# Nanobody binding to an aminomethyltransferase folate-binding domain-containing protein

The target was an aminomethyltransferase folate-binding domain-containing protein.

Target sequence: MSSTEPRRTALDALHRSLGATMTDFAGWDMPLRYGSERDEHNAVRTKAGLFDLSHMGEITVFGPAAAALLDHALVGNISGVKSGRARYTMICGEDGGILDDLIVYRLGDTEYLVVANASNAQVVLDALVERSAGFDAEVRDDRDAYALLAVQGPESAGILASLTDADVAGLKYYAGLPGTVAGVPALVARTGYTGEDGFELFVKPAHAVELWQALTEAGEAAGLVPCGLSCRDTLRLEAGMPLYGNELSPSSRPSTPVSAGW

Starting nanobody, numbered sequentially like the target: QVQLVESGGGLVQAGGSLRLSCAASGFTISDFVVAWYRQAPGKEREWVAAISGYDGTTKYADSVKGRFTISRDNAKNTVYLQMNSLKPEDTAVYYCYVVGPDGYWGQGTQVTVSA

The predicted pose of the binder on its target:
């Protein structure tokens, strides 16, 4: 039995207090924008933007055969990803379709975090569970175990560095490490969807408001603003603009919720 | 600028072969998964094959296994699709796609297989 009410992130009340225009996306009530989509877009390109991405599909794969399961289920040898690194790949359907483009974080030899697009989260979860048969590994739906905040833009590293003991400057693209941000335990990943430098912070939902407020305060002088799904979509399209005026992308059909996933 | 340029499409008789190329610029294919998709008239775009630029592992849709081979040449920054034993149902526009945060599509190349 599924709820008919949209799901809400741990930041829902905060988004509304900031005057966000809300939208239903992938079964979640999400901020579309807080003001002007154009201003939010430009802030990410020239300064920094702060996003709530807690609607994304977090799935933990763990156990002695976790790497072998992921090698089986995904394109490429996930067992070749070094600890603390991340890799974009795809999960394919049994009959030749694609289920999602997704990122895999290797948190340790026996623990992996898969982050699927919000609209595909259940399909990916079901596929991983089905494919886990015969592997000494478990697949856990952790969508309720995380809040996910993103700080994106050229000022993002400086803002984050002011709040954490983690080595932000030394963190490679497509890498994630545990740390403390503004006193909050977090997985700090140098990943994003904007084409700019940026970070994604995975924390317990109970800490989401505290973290958002700390980032807002630390980023004020650097021009950090809250950003909604509308500008994330335009930033993604601008970065992935097709050649020869092709107006289509992986999500080019209006009904395709693929990599754009908000 | 990221670019993916497909080539090698054309008209071929059933049972024939074609080799498609996807020349990439603005990024290094060895760091990504690259895939071929196709779209027949009136149908949804479907995944055909993928290759990991990291380690060269491949996966294929069931409809093309044993007939198509995806490969890469990292020195030329190019991915290939060798298509053998072509059938009329393989007629489609073939697209190259790079998996990543933003994902990029090429413009496509037409493959037409006549009976």
């Amino acid at each position: 039995m599924s709820s008919t009410e949209p799901r809400r992130t741990a930041l829902d009340a905060l988004h509304r207090s900031l005057g966000a225009t809300m939208t239903d996306f992938a079964g979640w009530d999400m901020p579309l924008r807080y003001g002007s989509e154009r201003d939010e877009h430009n802030a990410v390109r020239t300064k920094a933007g702060l996003f709530d991405l807690s609607h994304m599909g977090e799935i933990t794969v763990f156990g002695p055969a976790a790497a072998a399961l992921l090698d089986h289920a995904l394109v490429g040898n996930i067992s070749g990803v070094k600890s603390g690194r991340a890799r974009y790949t795809m999960i394919c359907g049994e009959d030749g379709g694609i289920l999602d483009d997704l990122i895999v974080y290797r948190l340790g030899d026996t623990e992996y975090l898969v982050v699927a697009n919000a609209s595909n989260a259940q399909v990916v979860l079901d596929a991983l569970v089905e494919r886990s048969a015969g592997f000494d590994a478990e697949v856990r739906d952790d969508r309720d175990a995380y809040a996910l905040l993103a700080v994106q833009g050229p000022e993002s590293a400086g803002i984050l560095a002011s709040l954490t003991d983690a080595d932000v400057a030394g963190l490679k693209y497509y890498a994630g490490l545990p740390g403390t941000v503004a006193g909050v335990p977090a997985l700090v990943a140098r990943t994003g969807y904007t084409g700019e430098d940026g970070f994604e912070l995975f924390v317990k939902p109970a800490h989401a408001v505290e973290l958002w407020q700390a980032l807002t305060e630390a980023g004020e002088a650097a021009g950090l603003v809250p950003c909604g799904l509308s500008c994330r979509d335009t930033l993604r399209l601008e970065a992935g603009m097709p050649l020869y005026g092709n107006e289509l992308s992986p999500s080019s059909r209006p009904s395709t919720p693929v990599s754009a996933g908000w | 600028q990221v670019q993916l340029v497909e080539s090698g499409g054309g008209l071929v008789q059933a049972g024939g072969s074609l080799r498609l190329s996807c020349a990439a610029s603005g990024f290094t294919i060895s760091d990504f998964v690259v895939a071929w998709y196709r779209q027949a008239p009136g149908k949804e775009r479907e995944w055909v094959a993928a290759i990991s630029g990291y380690d060269g592992t491949t996966k294929y849709a069931d409809s093309v296994k044993g007939r198509f081979t995806i490969s890469r040449d990292n020195a030329k920054n190019t991915v290939y699709l060798q298509m053998n034993s072509l059938k009329p149902e393989d007629t489609a526009v073939y697209y190259c796609y790079v998996v990543g945060p933003d994902g990029y599509w090429g413009q496509g190349t037409q493959v037409t297989v006549s009976a």

All structures and binding outcomes described here were computed, and none was measured experimentally.

## CDR2 and its surroundings

The first variant changed the nanobody's lysine 59 to phenylalanine, glycine 100 to tryptophan and tyrosine 104 to tryptophan, and its predicted binding was far weaker than that of the starting design. Originally, Lys59 in CDR2 lay against target Val75, while in CDR3 Gly100 grazed target Tyr88 and Tyr104 rested on target Gly240. The variant could not be placed reliably on the target. The added aromatic bulk may have been excessive, but no single substitution could be blamed. The starting design remained the baseline.

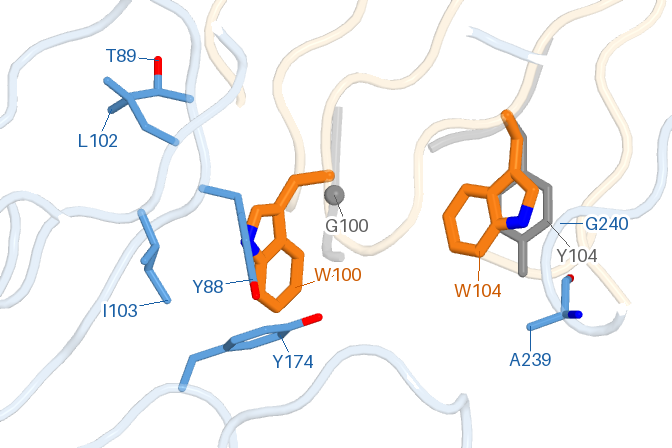
Glycine 100 to tryptophan and tyrosine 104 to tryptophan, overlaid on the earlier complex near target Tyr88, Tyr174 and Gly240, with old side chains gray, new ones orange and target residues blue. Only one of the repeated predictions is pictured each time, with dashes for its possible hydrogen bonds; only those that persist from model to model count as bonds in the text.

For tyrosine 54 to tryptophan, the predicted effect on binding was favorable. Tyr54 in CDR2 had leaned on target Arg87. After a shift in the nanobody's position, Trp54 kept that contact, reached target Gly76 and hydrogen bonded to the backbone of target Asn77. The larger indole, with its ring NH, seemed well suited to spanning the arginine and the neighboring loop. This variant became the baseline.

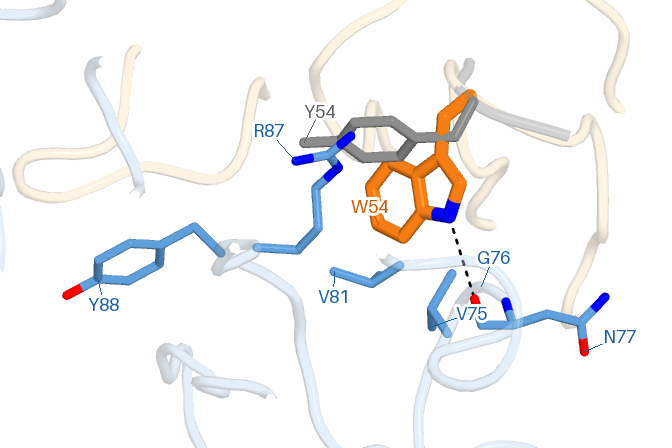
Tyrosine 54 to tryptophan, with target Gly76, Asn77 and Arg87.

Turning to aspartate 55 to glutamate, the computed verdict was strongly unfavorable. Asp55 in CDR2 had sat against target Asn77, hydrogen bonding to both its backbone and side chain, whereas the variant yielded no dependable binding geometry. Since the charge was unchanged, the extra methylene probably carried the carboxylate beyond the position those bonds required. Asp55 was retained.

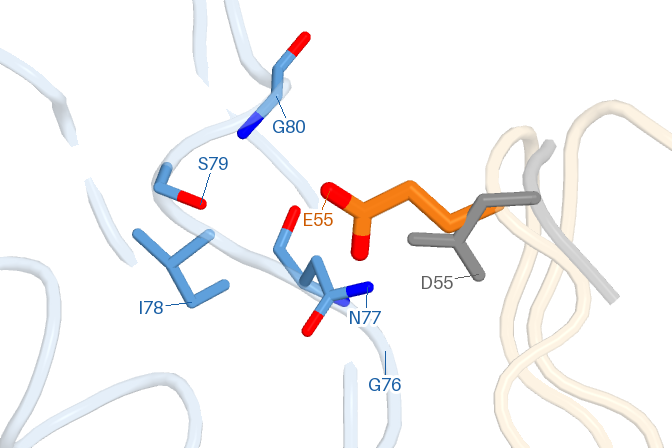
Aspartate 55 to glutamate, overlaid on the earlier complex near target Gly76, Asn77 and Ile78.

With serine 52 to leucine, predicted binding weakened sharply. Ser52 in CDR2 had lightly touched target Val75 and Gly76. The variant bound in a different arrangement, in which Leu52 merely brushed target Glu247. This suggested that the original site had little room for a larger side chain, and the substitution was dropped.

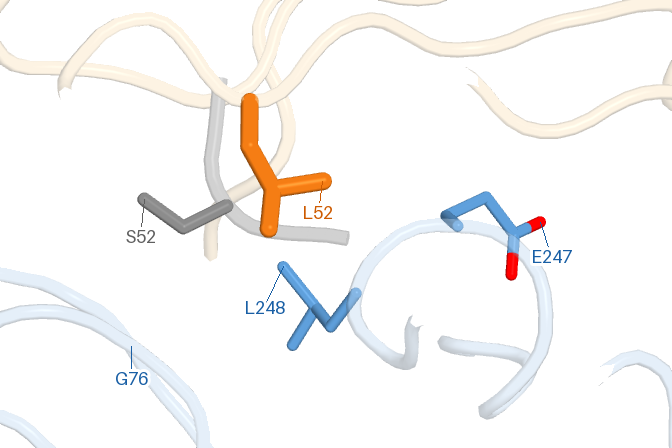
Serine 52 to leucine, with target Gly76, Glu247 and Leu248.

## The strand bearing target Met90

Our calculations indicated that valine 99 to histidine disfavored complex formation. Val99 in CDR3 had covered target Tyr88, Thr89, Met90 and Asp101, of which His99 kept only Met90 and Asp101. The nanobody moved, and its Asp31 gained salt bridges to target Arg85 and Arg87 and a backbone hydrogen bond to target Tyr88. However, its Ala35, Trp47 and Ala50 lost their respective contacts with target Met90, Cys92 and Val75. The new polar interactions apparently could not replace the close nonpolar fit, and the baseline stood.

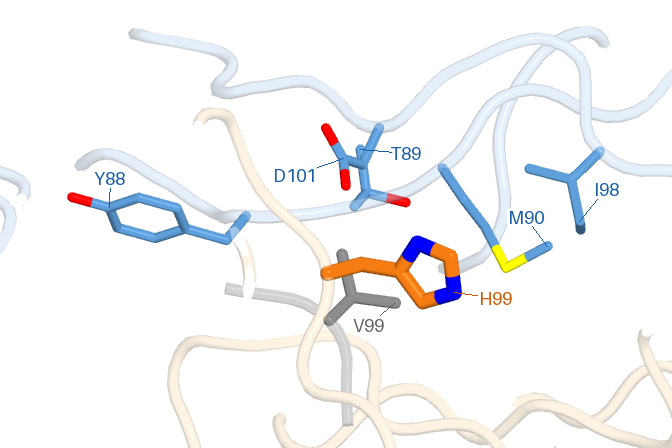
Valine 99 to histidine, with target Tyr88, Thr89, Met90 and Asp101.

The next variant changed alanine 35 to leucine, and its modelled binding was much weaker than the baseline's. This CDR1 position contacted target Met90 both before and after, but the nanobody was displaced. Its Trp47 lost target Cys92 and Ile98, and its Thr57 exchanged a hydrogen bond to the backbone of target Gly76 for one to Asn77. New contacts from Phe32 to target Tyr174 and from Trp54 to target Val81 did not compensate. Leucine matched methionine chemically but probably acted as a wedge, so Ala35 was kept.

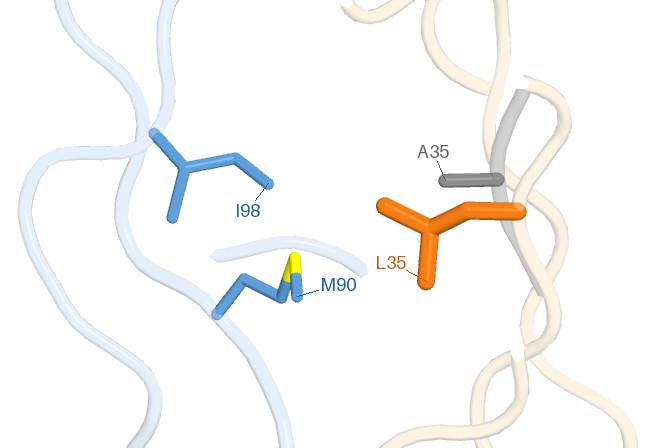
Alanine 35 to leucine, with target Met90 and Ile98.

## CDR3 near target Arg236

For glycine 103 to alanine, the calculated effect on binding was beneficial. Gly103 had made no persistent contact, while Ala103 just reached target Arg236 and Gly240. The nanobody also adjusted its position, bringing its Phe32 against target Tyr174. So light a touch hardly explained the gain, which may have come from the new aromatic contact or from a less flexible CDR3. The substitution was carried into the baseline.

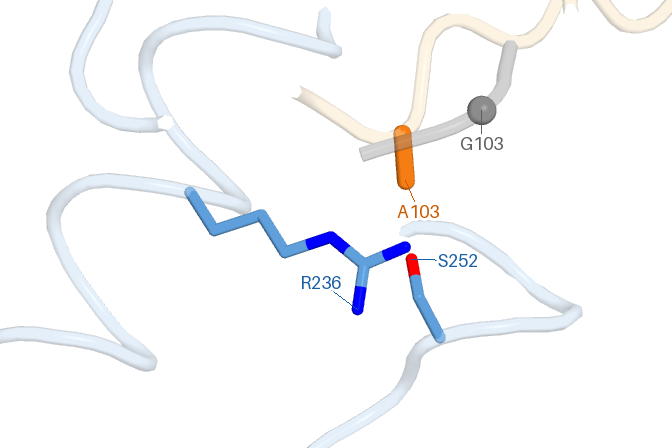
Glycine 103 to alanine, with target Arg236 and Ser252.

In the case of aspartate 102 to proline, the predicted verdict was unfavorable. Asp102 had rested against target Tyr193. In a shifted complex, Pro102 kept that contact and added target Gly195 and Ala239, so the contacts alone did not account for the decline. Proline may have constrained the loop awkwardly or removed a useful polar group. The baseline was unchanged.

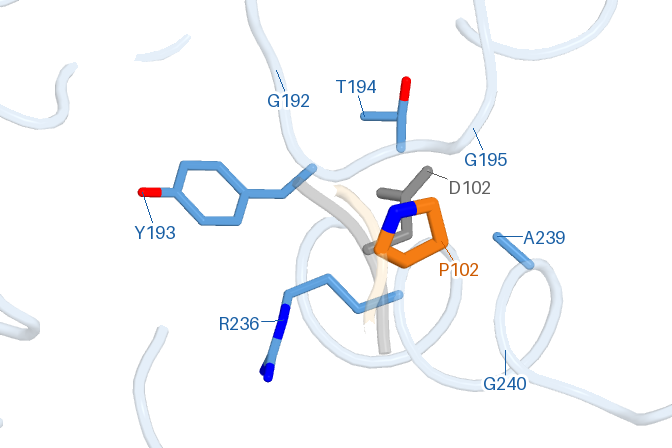
Aspartate 102 to proline, with target Tyr193, Gly195 and Ala239.

## The CDR loops and the flanks of the site

With threonine 57 to valine, tyrosine 97 to histidine and aspartate 102 to threonine together, computed binding weakened. Val57 in CDR2 settled on target Gly76, where the threonine had only skimmed Gly76 and Asn77. His97 in CDR3 preserved the tyrosine's hydrogen bond to target Asp101 but not its packing against that residue and Met90. Thr102 gave up target Tyr193 for a faint contact with Gly240. As the nanobody shifted, its Ala35 and Tyr37 also left target Met90, and its Tyr104 left target Ala239. Reduced coverage of the methionine was one plausible cause, although the three substitutions could not be separated. None was adopted.

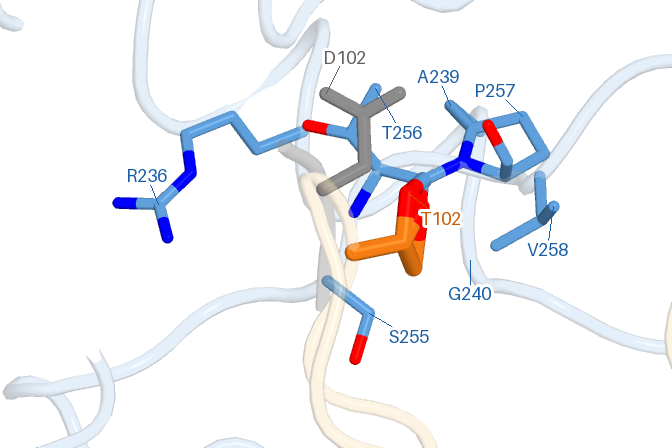
Aspartate 102 to threonine, with target Arg236, Ala239 and Gly240.

The calculations indicated that serine 52 to aspartate strongly disfavored complex formation. In place of the serine's light contact with target Val75 and Gly76, Asp52 pressed against Gly76 and formed a salt bridge with target Arg87. The accompanying movement gave the nanobody's Trp47 a backbone hydrogen bond to target Gly96, but separated it from target Ile98, Val33 from target Met90, and Phe32 from target Tyr174. Together with the leucine result, this implied that position 52 needed to stay small, even when a larger residue found a charged partner. Ser52 was retained.

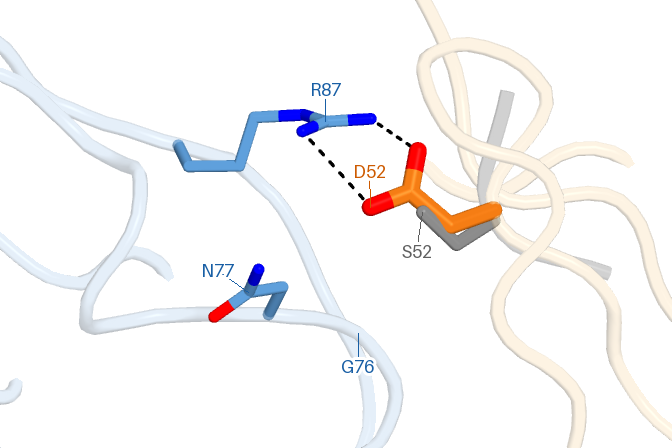
Serine 52 to aspartate, with target Gly76, Asn77 and Arg87.

A further variant combined aspartate 55 to arginine, proline 101 to leucine and alanine 103 to phenylalanine, and its predicted binding fell far below the baseline's. Previously, Asp55 had hydrogen bonded to target Asn77, Pro101 in CDR3 had nestled against target Tyr88, Tyr174 and Gly192, and Ala103 had grazed target Arg236 and Gly240. No credible complex emerged for the variant, which was set aside. Given the glutamate result, losing Asp55 might have been enough, but either larger CDR3 residue could have contributed.

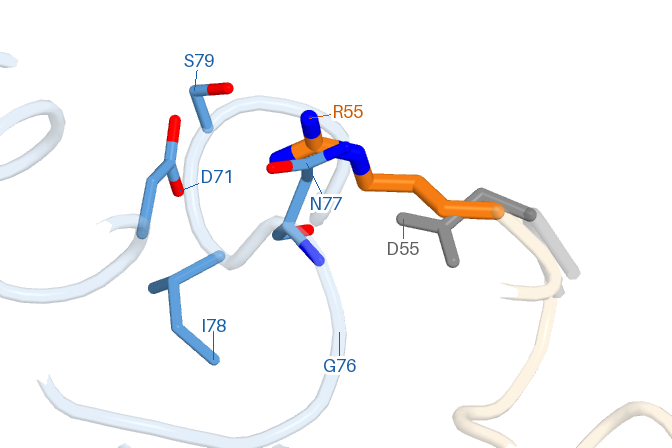
Aspartate 55 to arginine, overlaid on the earlier complex near target Asp71, Gly76 and Asn77.

For threonine 28 to serine, alanine 50 to proline and aspartate 102 to asparagine, the joint effect on modelled binding was favorable. Ser28 in CDR1 brushed target Leu243, where the threonine had made no lasting contact. Pro50 in CDR2 kept the alanine's contact with target Val75 and extended to Met90. Whereas Asp102 had simply rested on target Tyr193, Asn102 hydrogen bonded to that residue's backbone and to target Arg236, against which it also lay. An amide can both donate and accept hydrogen bonds, which may have suited this spot.

The nanobody shifted as well. The backbone of its Asp31 hydrogen bonded to target Arg87, its Glu46 met target Gly96, and its Trp47 bonded to the backbone of target Gly93. Meanwhile, its Ala35 left target Met90, and its Tyr104 no longer lay against target Ala239 and Gly240. The gain could not be assigned to any one substitution, and all three entered the baseline.

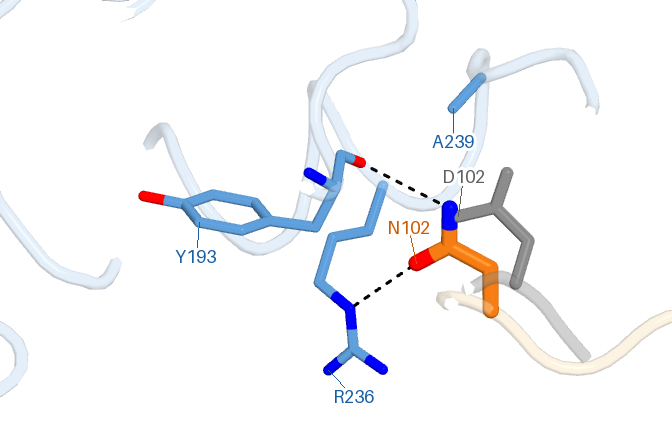
Aspartate 102 to asparagine, with the old binder overlaid on the new complex near target Tyr193, Arg236 and Ala239.

Considering phenylalanine 32 to leucine, tryptophan 54 to leucine and proline 101 to aspartate, the computed verdict was highly unfavorable. Phe32 in CDR1 had contacted target Tyr174 and Met241, and Trp54 had linked target Arg87 with Gly76 and Asn77. Pro101 had lain against target Tyr88 and Tyr193, with its backbone hydrogen bonded to target Arg236. The variant found no well-defined position on the target. Removing two aromatic rings while placing a charge among tyrosines probably undermined several sites at once, and the baseline was kept.

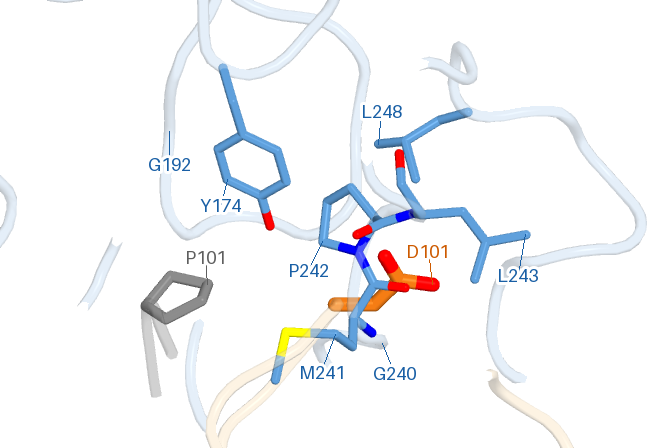
Proline 101 to aspartate, overlaid on the earlier complex near target Tyr174, Gly192 and Met241.

With threonine 57 to glutamine, glycine 100 to alanine and proline 101 to leucine, expected binding dropped steeply. Gln57 preserved the threonine's contact with target Gly76 and hydrogen bond to Asn77, and lay closer against the latter. Ala100 made a backbone hydrogen bond to target Tyr88, where the glycine had only touched Tyr88 and Met241 lightly. Leu101 abandoned the proline's partners, target Tyr88, Tyr193 and Arg236, for Tyr174 and backbone bonds with Thr194 and Gly195.

In the shifted complex, the nanobody's Ala35 and Tyr97 regained target Met90, and its Tyr104 regained target Ala239. Its Asp31, Tyr37 and Glu46 lost target Arg87, Ile98 and Gly96, respectively. This mixed exchange did not clearly explain so large a decline, though an altered CDR3 shape was a possibility. The variant was discarded.

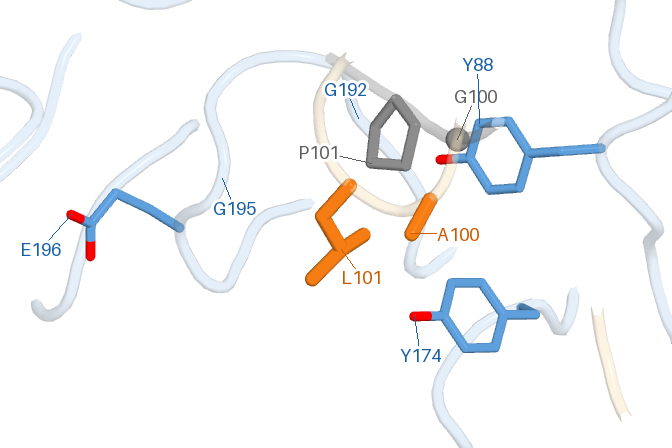
Proline 101 to leucine and glycine 100 to alanine, with the old binder overlaid on the new complex near target Tyr88, Tyr174 and Gly195.

Our calculations indicated that serine 30 to arginine, lysine 59 to proline and glycine 100 to leucine together greatly disfavored complex formation. Ser30 in CDR1 had made no stable contact, Lys59 had lain along target Val75 and hydrogen bonded to the backbone of target His72, and Gly100 had skimmed target Tyr88 and Met241. The variant could not be positioned with confidence. Proline could not reproduce the lysine's bond, and leucine may have crowded CDR3, but neither explanation was tested alone. The baseline remained in place.

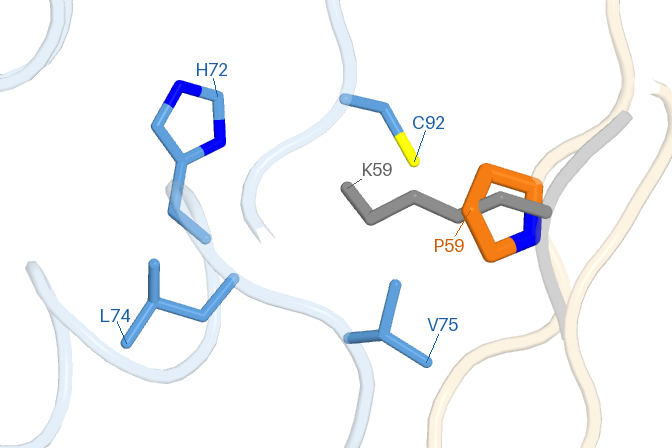
Lysine 59 to proline, overlaid on the earlier complex near target His72, Leu74 and Val75.

## The assembled interface

The best design carried tyrosine 54 to tryptophan, glycine 103 to alanine, threonine 28 to serine, alanine 50 to proline and aspartate 102 to asparagine. Its interface was modelled with confidence, and its predicted binding far exceeded that of the starting nanobody.

Its sequence was: QVQLVESGGGLVQAGGSLRLSCAASGFSISDFVVAWYRQAPGKEREWVAPISGWDGTTKYADSVKGRFTISRDNAKNTVYLQMNSLKPEDTAVYYCYVVGPNAYWGQGTQVTVSA

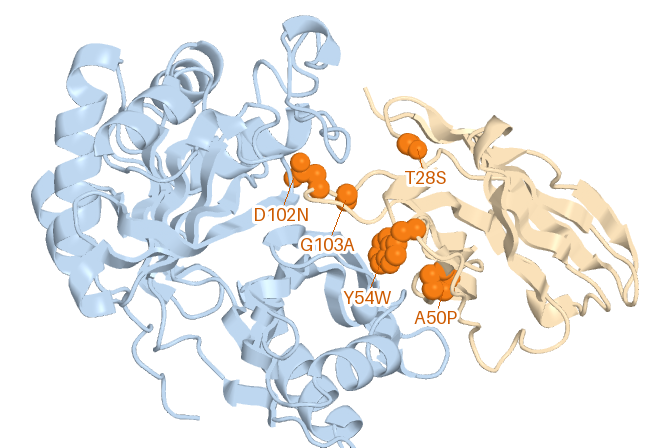
The whole final complex, with the target pale blue, the binder pale orange and side chains differing from the start shown as orange spheres.

The predictions favored compact nonpolar side chains over target Val75, Thr89 and Met90, supplied by the nanobody's Val33, Pro50 and Val99. Alongside, its Trp47 covered target Cys92, Gly93, Gly96 and Gly97, and its Tyr97 hydrogen bonded to target Asp101. Around target Asn77 and Arg87, the preferred CDR2 combined a large aromatic hydrogen-bond donor at position 54, a short carboxylate at 55 and a small residue at 52, with Thr57 and Lys59 adding polar contacts.

On the other flank, the favored design placed Phe32 against target Tyr174 and Met241, Pro101 against target Tyr88 and Tyr193, and the amide of Asn102 between target Tyr193 and Arg236. Position 103 did better with alanine than with glycine.

The predictions argued against enlarging nanobody positions 35, 52 or 55, and against histidine at 99 or proline at 102. Every variant that replaced Lys59, Gly100 or Pro101 also fared far worse, though always with other substitutions present. New salt bridges did not rescue variants that loosened the nonpolar contacts around target Met90.